The target was 7,8-dihydroneopterin aldolase from a flowering plant (Mesangiospermae), an enzyme of folate biosynthesis; the chain modelled may be one domain of it. The binder was an antibody Fv, a heavy and a light variable domain, with residues numbered sequentially along each chain.

Target sequence: MDDEEIVKGDKLILRGLMFHGFHGVKPEERKLGQKFLVEVDAWLDLRAAGKSDNLVDSVSYTDIYRRIVKDIMEGPPQNLLESVAHLIASTTLTKFPQISAVRVKVGKPHVSVPGPVDYLGVEILRKRSDVQQ

Starting design: VH: EVQLVQSGAEVKKPGESLKISCQAFGYTFTSYSMEWIRQMPGQGLEWIGLILPSISYTNYNENFKGQATLSADKSSSTAYLQWSSLKASDTAMYFCARSAPFGGYYDALDYWGQGTMVTVSS VL: DVVMTQTPLSLPVTPGEPASISCTSGQSPLDDDDLPYIHWYLQKPGQSPKLLIYKLSERASGVPDRFSGSGSGTDFTLKISRVEAEDVGVYFCSQARLFFTTFGQGTKLEIK

Structure prediction before any mutation:
Amino acid sequence: MDDEEIVKGDKLILRGLMFHGFHGVKPEERKLGQKFLVEVDAWLDLRAAGKSDNLVDSVSYTDIYRRIVKDIMEGPPQNLLESVAHLIASTTLTKFPQISAVRVKVGKPHVSVPGPVDYLGVEILRKRSDVQQ
Amino acid sequence: EVQLVQSGAEVKKPGESLKISCQAFGYTFTSYSMEWIRQMPGQGLEWIGLILPSISYTNYNENFKGQATLSADKSSSTAYLQWSSLKASDTAMYFCARSAPFGGYYDALDYWGQGTMVTVSS
Amino acid sequence: DVVMTQTPLSLPVTPGEPASISCTSGQSPLDDDDLPYIHWYLQKPGQSPKLLIYKLSERASGVPDRFSGSGSGTDFTLKISRVEAEDVGVYFCSQARLFFTTFGQGTKLEIK
Repeated sequence: MDDEEIVKGDKLILRGLMFHGFHGVKPEERKLGQKFLVEVDAWLDLRAAGKSDNLVDSVSYTDIYRRIVKDIMEGPPQNLLESVAHLIASTTLTKFPQISAVRVKVGKPHVSVPGPVDYLGVEILRKRSDVQQ
Repeated sequence: EVQLVQSGAEVKKPGESLKISCQAFGYTFTSYSMEWIRQMPGQGLEWIGLILPSISYTNYNENFKGQATLSADKSSSTAYLQWSSLKASDTAMYFCARSAPFGGYYDALDYWGQGTMVTVSS
Repeated sequence: DVVMTQTPLSLPVTPGEPASISCTSGQSPLDDDDLPYIHWYLQKPGQSPKLLIYKLSERASGVPDRFSGSGSGTDFTLKISRVEAEDVGVYFCSQARLFFTTFGQGTKLEIK
């Protein structure tokens, strides 16, 4: 499935996830931490769950949020947002075989850079083939 | 059938290094975490660390950082535990175990290797 | 740091009698979303540990219905309704997290 087909399919949507974390290369980022905003889209076939009304036929977005995103964002610090986003996406694909693709957006709403900057971040898309042999 | 097959028992002297293997069969190696646990004679289980083979991500028990190194070879579906500068107190059975995905057993260690006995004596 | 504390550490039991093993999380009470990550393992003599109970209360494949798990907050219990000779071994509780697993010290179940 190419990228255009992925974005047209069924997905789970996670928005407005906020965490205090210590990711970054600067000493103050590592010592004091900061707020991070996270979004996740996880593509999977939702037709069976829609018919059965049974969570076993789907994936719990609460598990993605609380067991993957939270543990990564509040866990061992990474140097780059690219690494954080990649870890979220790759772990989600690894832990949920039913998910075919994951989009992750990670940003810092309170960045320490010159000028009036609202938000700096990364957005990535990972397919199952990116983490499979 | 899922199976984890570990390398054979080893006898070492203090100061030597160790590299043991855990080969996975019957499942997609890169879809699961691999964890390592040791058990000193007559003692409980000590968690050593884990690896996510798909991205080579590792995390370690603080007590073993600097001693233990985890790696994986995706092409052979094999995880490795390396241990530097062995001491007599490192005499233990070393296990690999895979971590089940969330949709199944919620990171439970559903399959374990047979164990590798490592004896460190002078 | 999560510390899992098991009691008792040694459990001699008469065959046919019930047995109960307690496991306590050593830090603040776990929220309800943490409970599915509480698991139990049995290590029979001379063997590797094997998954016994997962998701707090679900029996692994092939585990007899005399085994049950329960708990809430920080306190978790494994019960065996009628102990059999084949149940001898060391029982470990655990908490799984994405980046680490914590084990209790183990409870050695023996036949009196």

The site lay mostly on helices, with short loops at its edges. Target Arg66, Arg67 and Lys95 gave it positive charge, while Asp63 and Asp71 added negative points. Between them ran a greasier surface that included Ile68, Ile72 and Leu87. At the start, the heavy chain's third loop lay over Arg67, Ile68, Lys95 and Phe96, and the light chain's first loop set several aspartates against the arginines. No laboratory measurement stands behind any structure or ranking described here; all were computed.

The first round placed methionine at light Leu98, in the third light-chain loop. The leucine packed against target Ile68, Asp71, Ile72 and Thr91, and its backbone hydrogen-bonded to Asp71. The variant ranked worse in the predictions, so leucine stayed. The model gave no dependable placement for the methionine, so its contacts could not be read. One plausible reason is that a longer, unbranched side chain filled this small greasy spot less well.

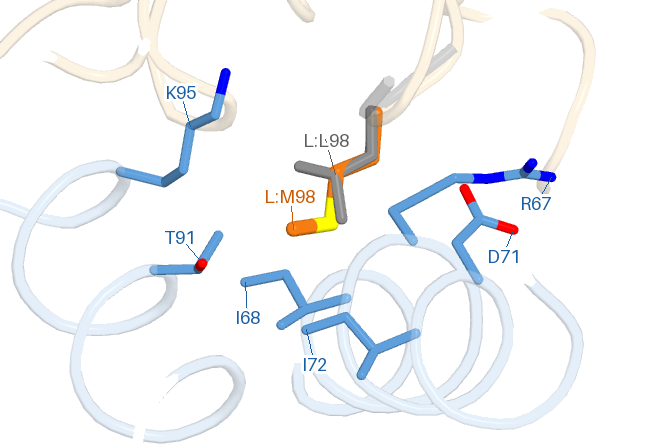
Close-up of light Leu98 (gray) and the methionine replacing it (orange), with target Arg67, Ile68, Asp71, Ile72, Thr91 and Lys95 in blue. In every panel, a dashed line is a polar contact in that particular model; some don't hold up in repeat predictions, and the text doesn't count them.

The next round put lysine in place of light Pro36, in the first light-chain loop. The proline had made no lasting contact with the target. Predicted affinity was higher, and the lysine was carried into the working design. It formed a salt bridge with target Asp63, and light Asp33 now also packed on Thr62. At the far edge, heavy Thr30 and Lys74 gave up contacts with target Gln133. The likely benefit was simple: a positive charge had found a negative partner where the proline had offered nothing.

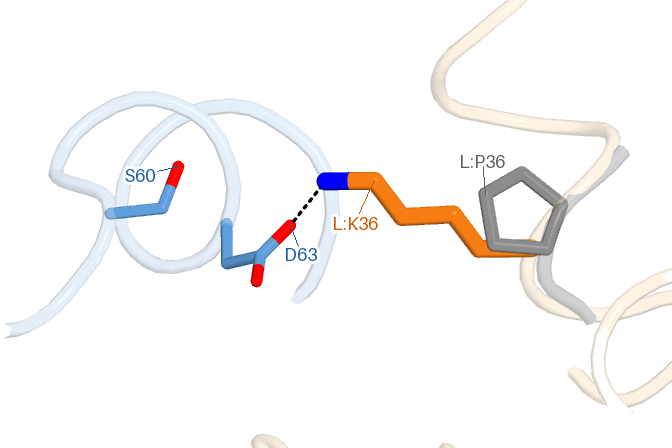
Close-up of light Pro36 and the lysine replacing it, with target Ser60 and Asp63.

Serine then replaced light Asp33, a neighbour in the same loop. The aspartate packed on target Thr62 and formed a salt bridge with Arg66. Predicted binding was essentially unchanged, and the working design kept its aspartate. The serine sat near Thr62, Asp63 and Arg66 but touched them only lightly. Light Asp31 also paired with Arg66, which may be why losing one of the two charges cost so little.

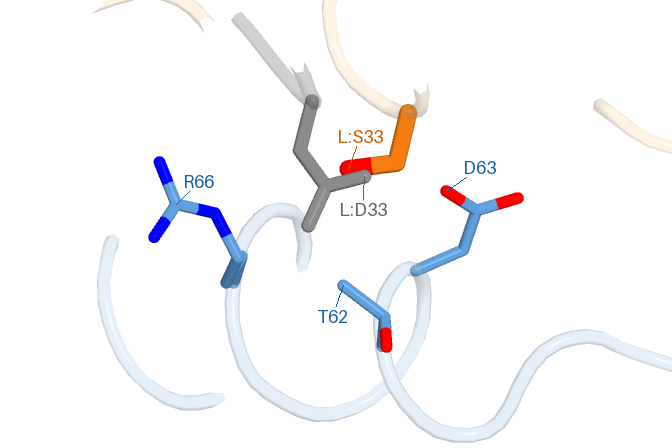
Close-up of light Asp33 and the serine replacing it, with target Thr62, Asp63 and Arg66.

The following round returned to light Leu98, this time with glycine. The leucine still held its contacts with Ile68, Asp71, Ile72 and Thr91, along with the backbone hydrogen bond to Asp71. The glycine variant ranked far worse, and the substitution was dropped. No trustworthy placement emerged for the new residue. Glycine has no side chain to cover the greasy surface, and that absence probably explains much of the fall.

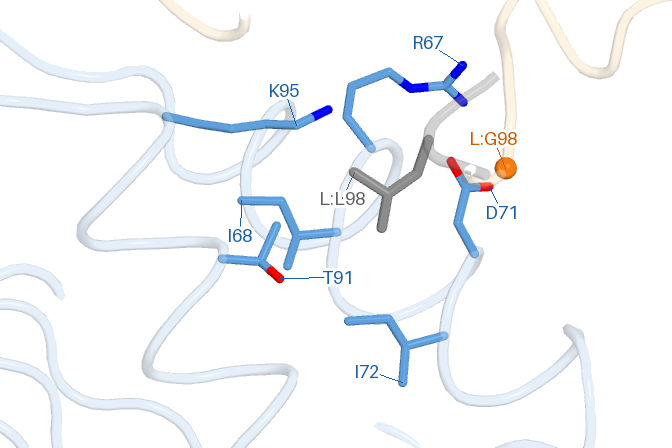
Close-up of light Leu98 and the glycine replacing it, with target Arg67, Ile68, Asp71, Ile72, Thr91 and Lys95.

Two substitutions were then made together: aspartate in place of heavy Ser99, in the third heavy-chain loop, and phenylalanine in place of light Tyr37, in the first light-chain loop. Ser99 had only grazed target Lys95, while Tyr37 had packed on Arg67. The pair outperformed the working design in silico, and both were carried forward. Asp99 still made only slight contact with Lys95, and Phe37 packed on Arg67 as the tyrosine had. Elsewhere, the side chain of heavy Thr30 gained a hydrogen bond to the backbone of Val131, heavy Ser33 gained one to Lys95, and heavy Ile55 packed on Leu87. A negative charge near a lysine is a reasonable contributor, but the round could not divide the credit.

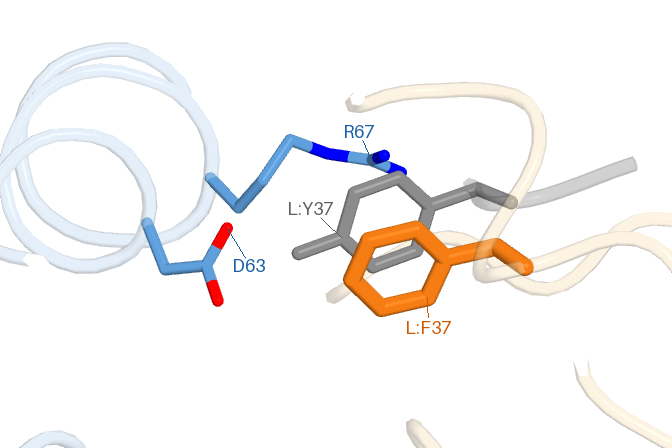
Close-up of light Tyr37 and the phenylalanine replacing it, with target Asp63 and Arg67.

Light Arg97, in the third light-chain loop, was next replaced by serine. The arginine stood close to target Arg67, a meeting of like charges. Predicted binding barely moved, and the arginine stayed. The serine made only passing contact with Arg67. Removing a repulsion might have been expected to help, so the clash was perhaps mild to begin with.

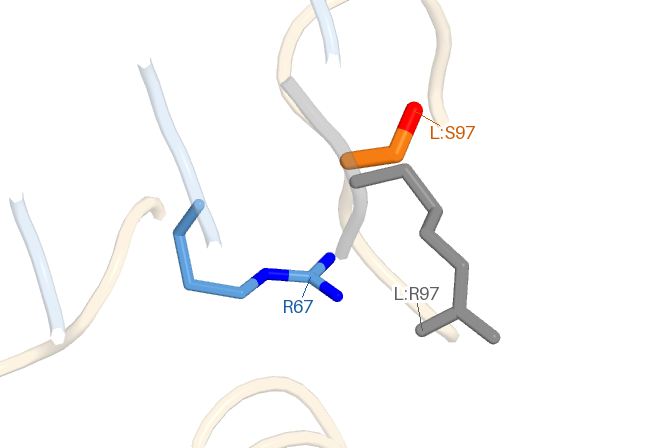
Close-up of light Arg97 and the serine replacing it, with target Arg67.

Asparagine in place of light Asp31 followed, in the first light-chain loop. The aspartate formed a salt bridge with target Arg66. The variant ranked about level with the working design, which was left as it was. Asparagine, similar in size but uncharged, held no lasting contact with the target, and the hydrogen bond from heavy Thr30 to the backbone of Val131 also disappeared. Other acidic residues in this loop may have softened the loss of one charge.

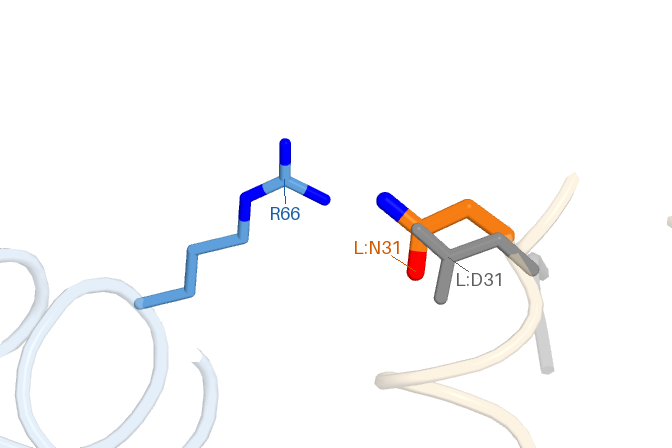
Close-up of light Asp31 and the asparagine replacing it, with target Arg66.

Another double substitution paired aspartate in place of heavy Phe102 with lysine in place of light Leu98. Phe102, in the third heavy-chain loop, packed on target Arg67, Ile68, Lys95 and Phe96, and its backbone hydrogen-bonded to that of Lys95. Leu98 packed on Ile68, Asp71, Ile72 and Thr91. Together the changes were predicted to destabilize the complex severely, and neither was kept. The model could place neither new side chain reliably. Both put a charge where a greasy side chain had been, a probable source of trouble, though their shares could not be separated.

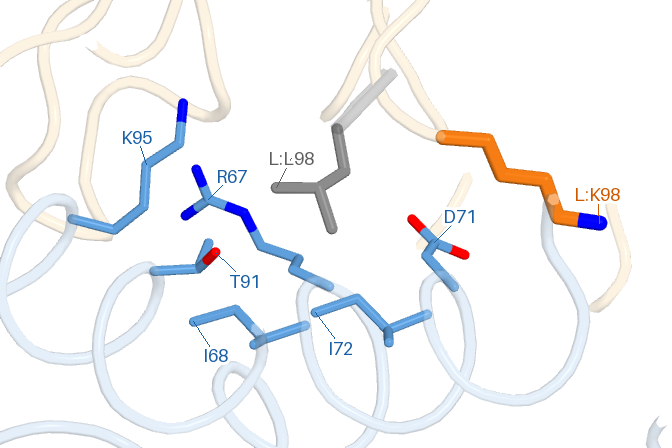
Close-up of light Leu98 and the lysine replacing it, with target Arg67, Ile68, Asp71, Ile72, Thr91 and Lys95.

Heavy Phe102 was then changed alone, to leucine. The phenylalanine's packing and backbone hydrogen bond were those just described. Predicted affinity was lower, and phenylalanine stayed. Leucine touched the same four target residues and kept the backbone bond, yet the salt bridge between light Lys36 and target Asp63 was lost. A smaller side chain without an aromatic ring probably covered this surface less fully.

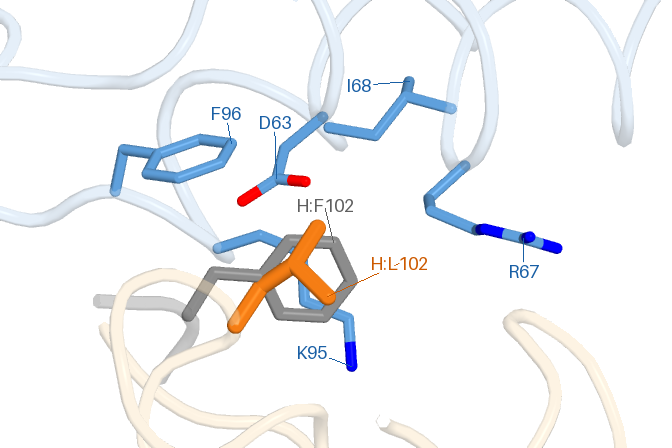
Close-up of heavy Phe102 and the leucine replacing it, with target Asp63, Arg67, Ile68, Lys95 and Phe96.

Tyrosine took the place of light Asp34 in the next round. This aspartate, in the first light-chain loop, formed a salt bridge with target Arg67. The variant neither gained nor lost appreciably in the ranking, so aspartate remained. Tyrosine packed on Arg67 instead, and light Asp31 picked up a salt bridge with the same arginine. Heavy Thr30 and Ile55 lost their contacts with Val131 and Leu87. An aromatic ring can rest against an arginine, so one favorable contact may have stood in for another.

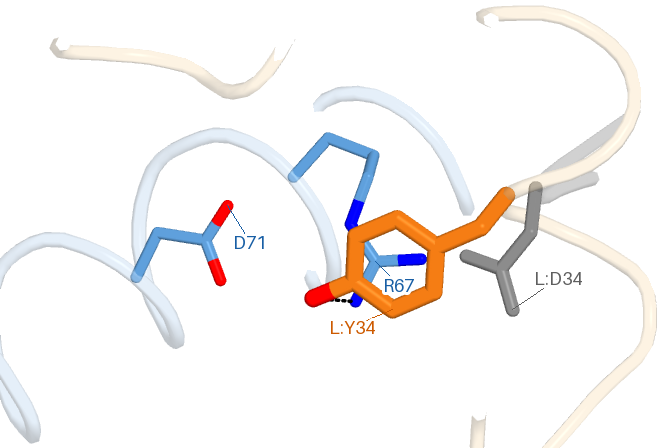
Close-up of light Asp34 and the tyrosine replacing it, with target Arg67 and Asp71.

Heavy Phe102 came up again, now with isoleucine. The phenylalanine still lay across Arg67, Ile68, Lys95 and Phe96. The substitution underperformed in silico and was set aside. Isoleucine packed on Ile68, Lys95 and Phe96 and kept the backbone bond, but it exchanged Arg67 for Asp63. As with leucine, a greasy side chain lacking the ring's breadth seemed not to be enough.

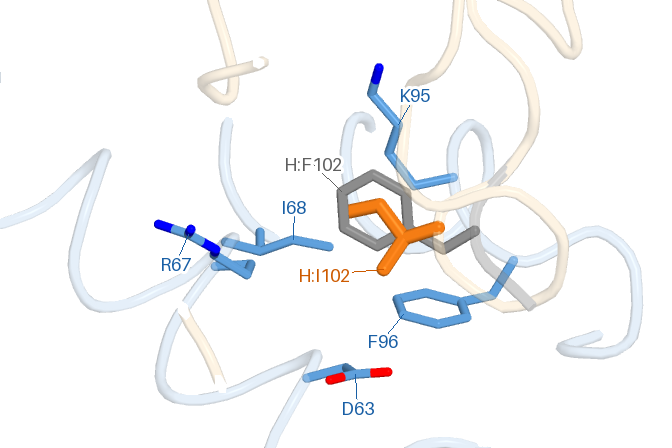
Close-up of heavy Phe102 and the isoleucine replacing it, with target Asp63, Arg67, Ile68, Lys95 and Phe96.

Leucine in place of heavy Asn59, in the second heavy-chain loop, was next combined with tryptophan in place of heavy Phe102. Asn59 made slight contact with target Pro76; Phe102 held its usual place. The double variant ranked far worse, and the working design did not change. Neither new residue received a credible placement, so the contacts offered no explanation. Added bulk at both positions was one possibility, but the round could not say which substitution did the harm.

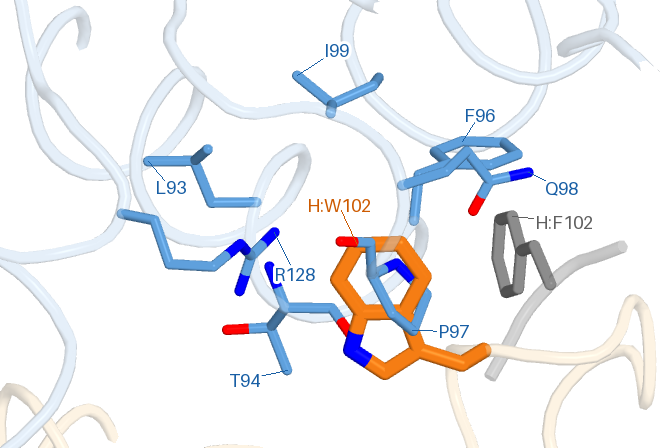
Close-up of heavy Phe102 and the tryptophan replacing it, laid onto the earlier design's pose, with target Leu93, Thr94, Phe96, Pro97, Gln98, Ile99 and Arg128.

Tyrosine then replaced heavy Pro101, beside Phe102 in the third loop. The proline packed on target Pro97. Predicted binding was reduced sharply, and proline was retained. No reliable position was found for the tyrosine. It is much larger than proline and lacks proline's rigidity, and either difference could have disturbed the loop.

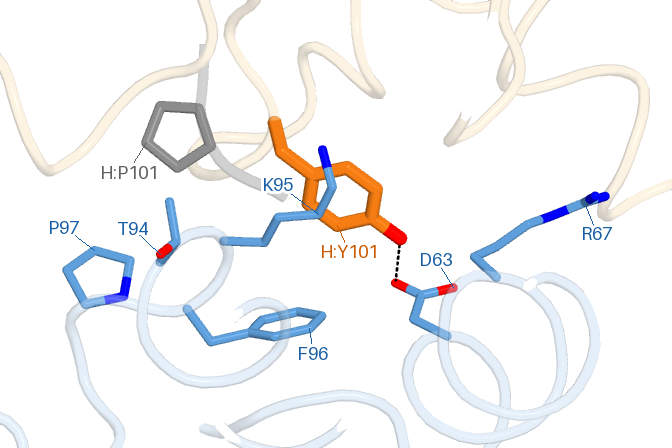
Close-up of heavy Pro101 and the tyrosine replacing it, with target Asp63, Arg67, Thr94, Lys95, Phe96 and Pro97.

Phenylalanine in place of heavy Tyr57 was a smaller change, in the second heavy-chain loop. The tyrosine packed on target Leu87. The variant was predicted to stabilize the complex, and phenylalanine entered the working design. It packed on Leu87 just as the tyrosine had. The two differ by a single hydroxyl group, and shedding that polar group beside a leucine was the likeliest gain.

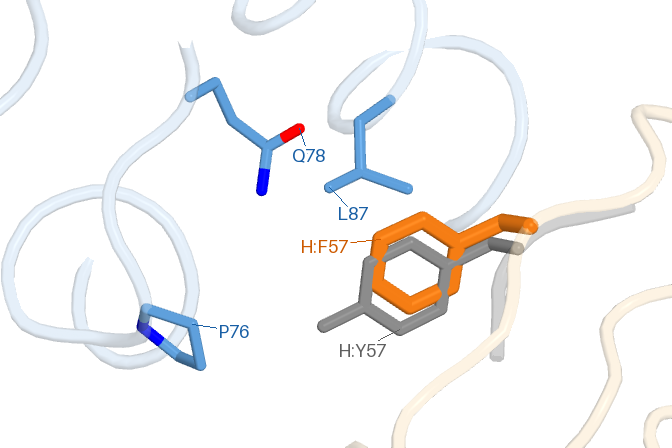
Close-up of heavy Tyr57 and the phenylalanine replacing it, with target Pro76, Gln78 and Leu87.

Three substitutions arrived together in the next round: histidine in place of heavy Tyr32, in the first loop; threonine in place of heavy Gly104, in the third; and proline in place of light Ala96, in the light chain's third. Tyr32 had brushed target Thr94, while the other two had no lasting contact. The trio ranked better, and all three were carried forward. His32 still only brushed Thr94, and Thr104 touched nothing steadily, but the backbone of Pro96 hydrogen-bonded to Arg67. Heavy Asp99 now formed a salt bridge with Lys95, light Arg97 packed on Arg67, and the backbone of Leu98 bonded to Asp71; heavy Tyr106 lost its packing on Asp63. The new polar contacts may have helped, but no single substitution could claim the result.

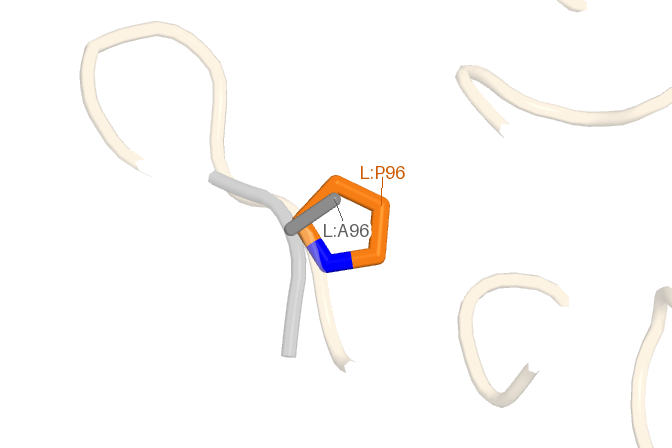
Close-up of light Ala96 and the proline replacing it, with no target residue near enough to be drawn.

Tryptophan was then tried alone in place of heavy Phe102, which by now packed on target Asp63 as well as Arg67, Ile68, Lys95 and Phe96. Predicted binding was about the same, and phenylalanine stayed. Tryptophan kept all five contacts and the backbone bond. Thr30, Asp33 and Phe99 gained contacts, while Asp99 lost its salt bridge and Pro96 and Arg97 lost theirs with Arg67. A second aromatic ring system evidently suited the surface in the model. The earlier collapse with Leu59 therefore pointed toward that leucine or the combination, although the surrounding design had also changed.

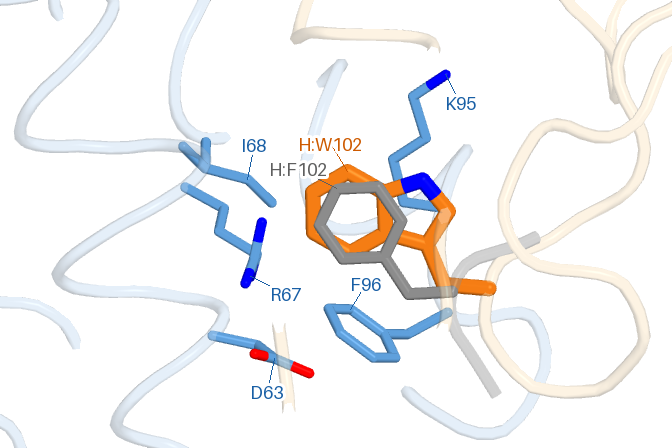
Close-up of heavy Phe102 and the tryptophan replacing it, with target Asp63, Arg67, Ile68, Lys95 and Phe96.

The best design overall was thus the working design that already held His32, Phe57, Asp99 and Thr104 in the heavy chain and Lys36, Phe37 and Pro96 in the light. It ranked far better than the start, with moderate confidence in its modelled interface.

Final design: VH: EVQLVQSGAEVKKPGESLKISCQAFGYTFTSHSMEWIRQMPGQGLEWIGLILPSISFTNYNENFKGQATLSADKSSSTAYLQWSSLKASDTAMYFCARDAPFGTYYDALDYWGQGTMVTVSS VL: DVVMTQTPLSLPVTPGEPASISCTSGQSPLDDDDLKFIHWYLQKPGQSPKLLIYKLSERASGVPDRFSGSGSGTDFTLKISRVEAEDVGVYFCSQPRLFFTTFGQGTKLEIK

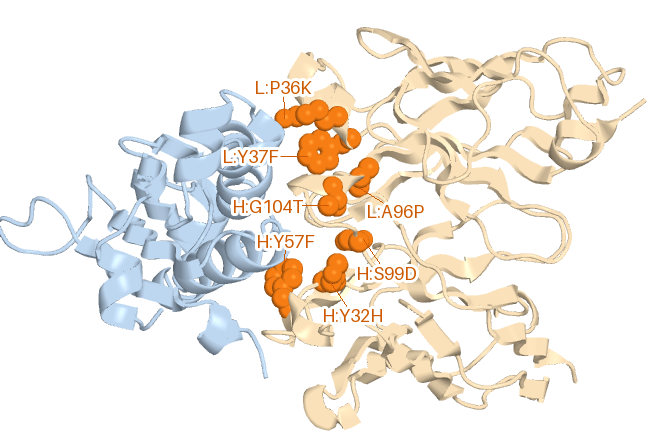
The whole final complex, with the target in pale blue, the binder in pale orange and the side chains that differ from the start as orange spheres.

For this target, the predictions favored a binder anchored by two greasy contacts. Light position 98 wanted leucine against Ile68, Ile72 and Thr91: methionine ranked worse and glycine far worse, while lysine failed in company with another change. Heavy position 102 wanted a broad aromatic side chain over Ile68, Lys95 and Phe96; phenylalanine and tryptophan ranked alike, whereas leucine and isoleucine fell short. Beside it, proline at heavy 101 was best left alone, at least in preference to tyrosine. At heavy 57, phenylalanine suited Leu87 better than tyrosine did.

Charge worked best where it met its opposite. Lysine at light 36, facing Asp63, was the clearest case. Aspartate at heavy 99, near Lys95, was promising but was tested only alongside phenylalanine at light 37. The aspartates at light 31, 33 and 34 faced Arg66 and Arg67, yet each could be replaced singly at little predicted cost; removing several at once was never tried. Light Arg97 was similarly tolerant of serine. Proline at light 96 came with two other substitutions, so its value remained unproven. The predictions advised against charge in the greasy contacts and against trimming them, and they urged caution with leucine at heavy 59, whose part in a poor result was never isolated.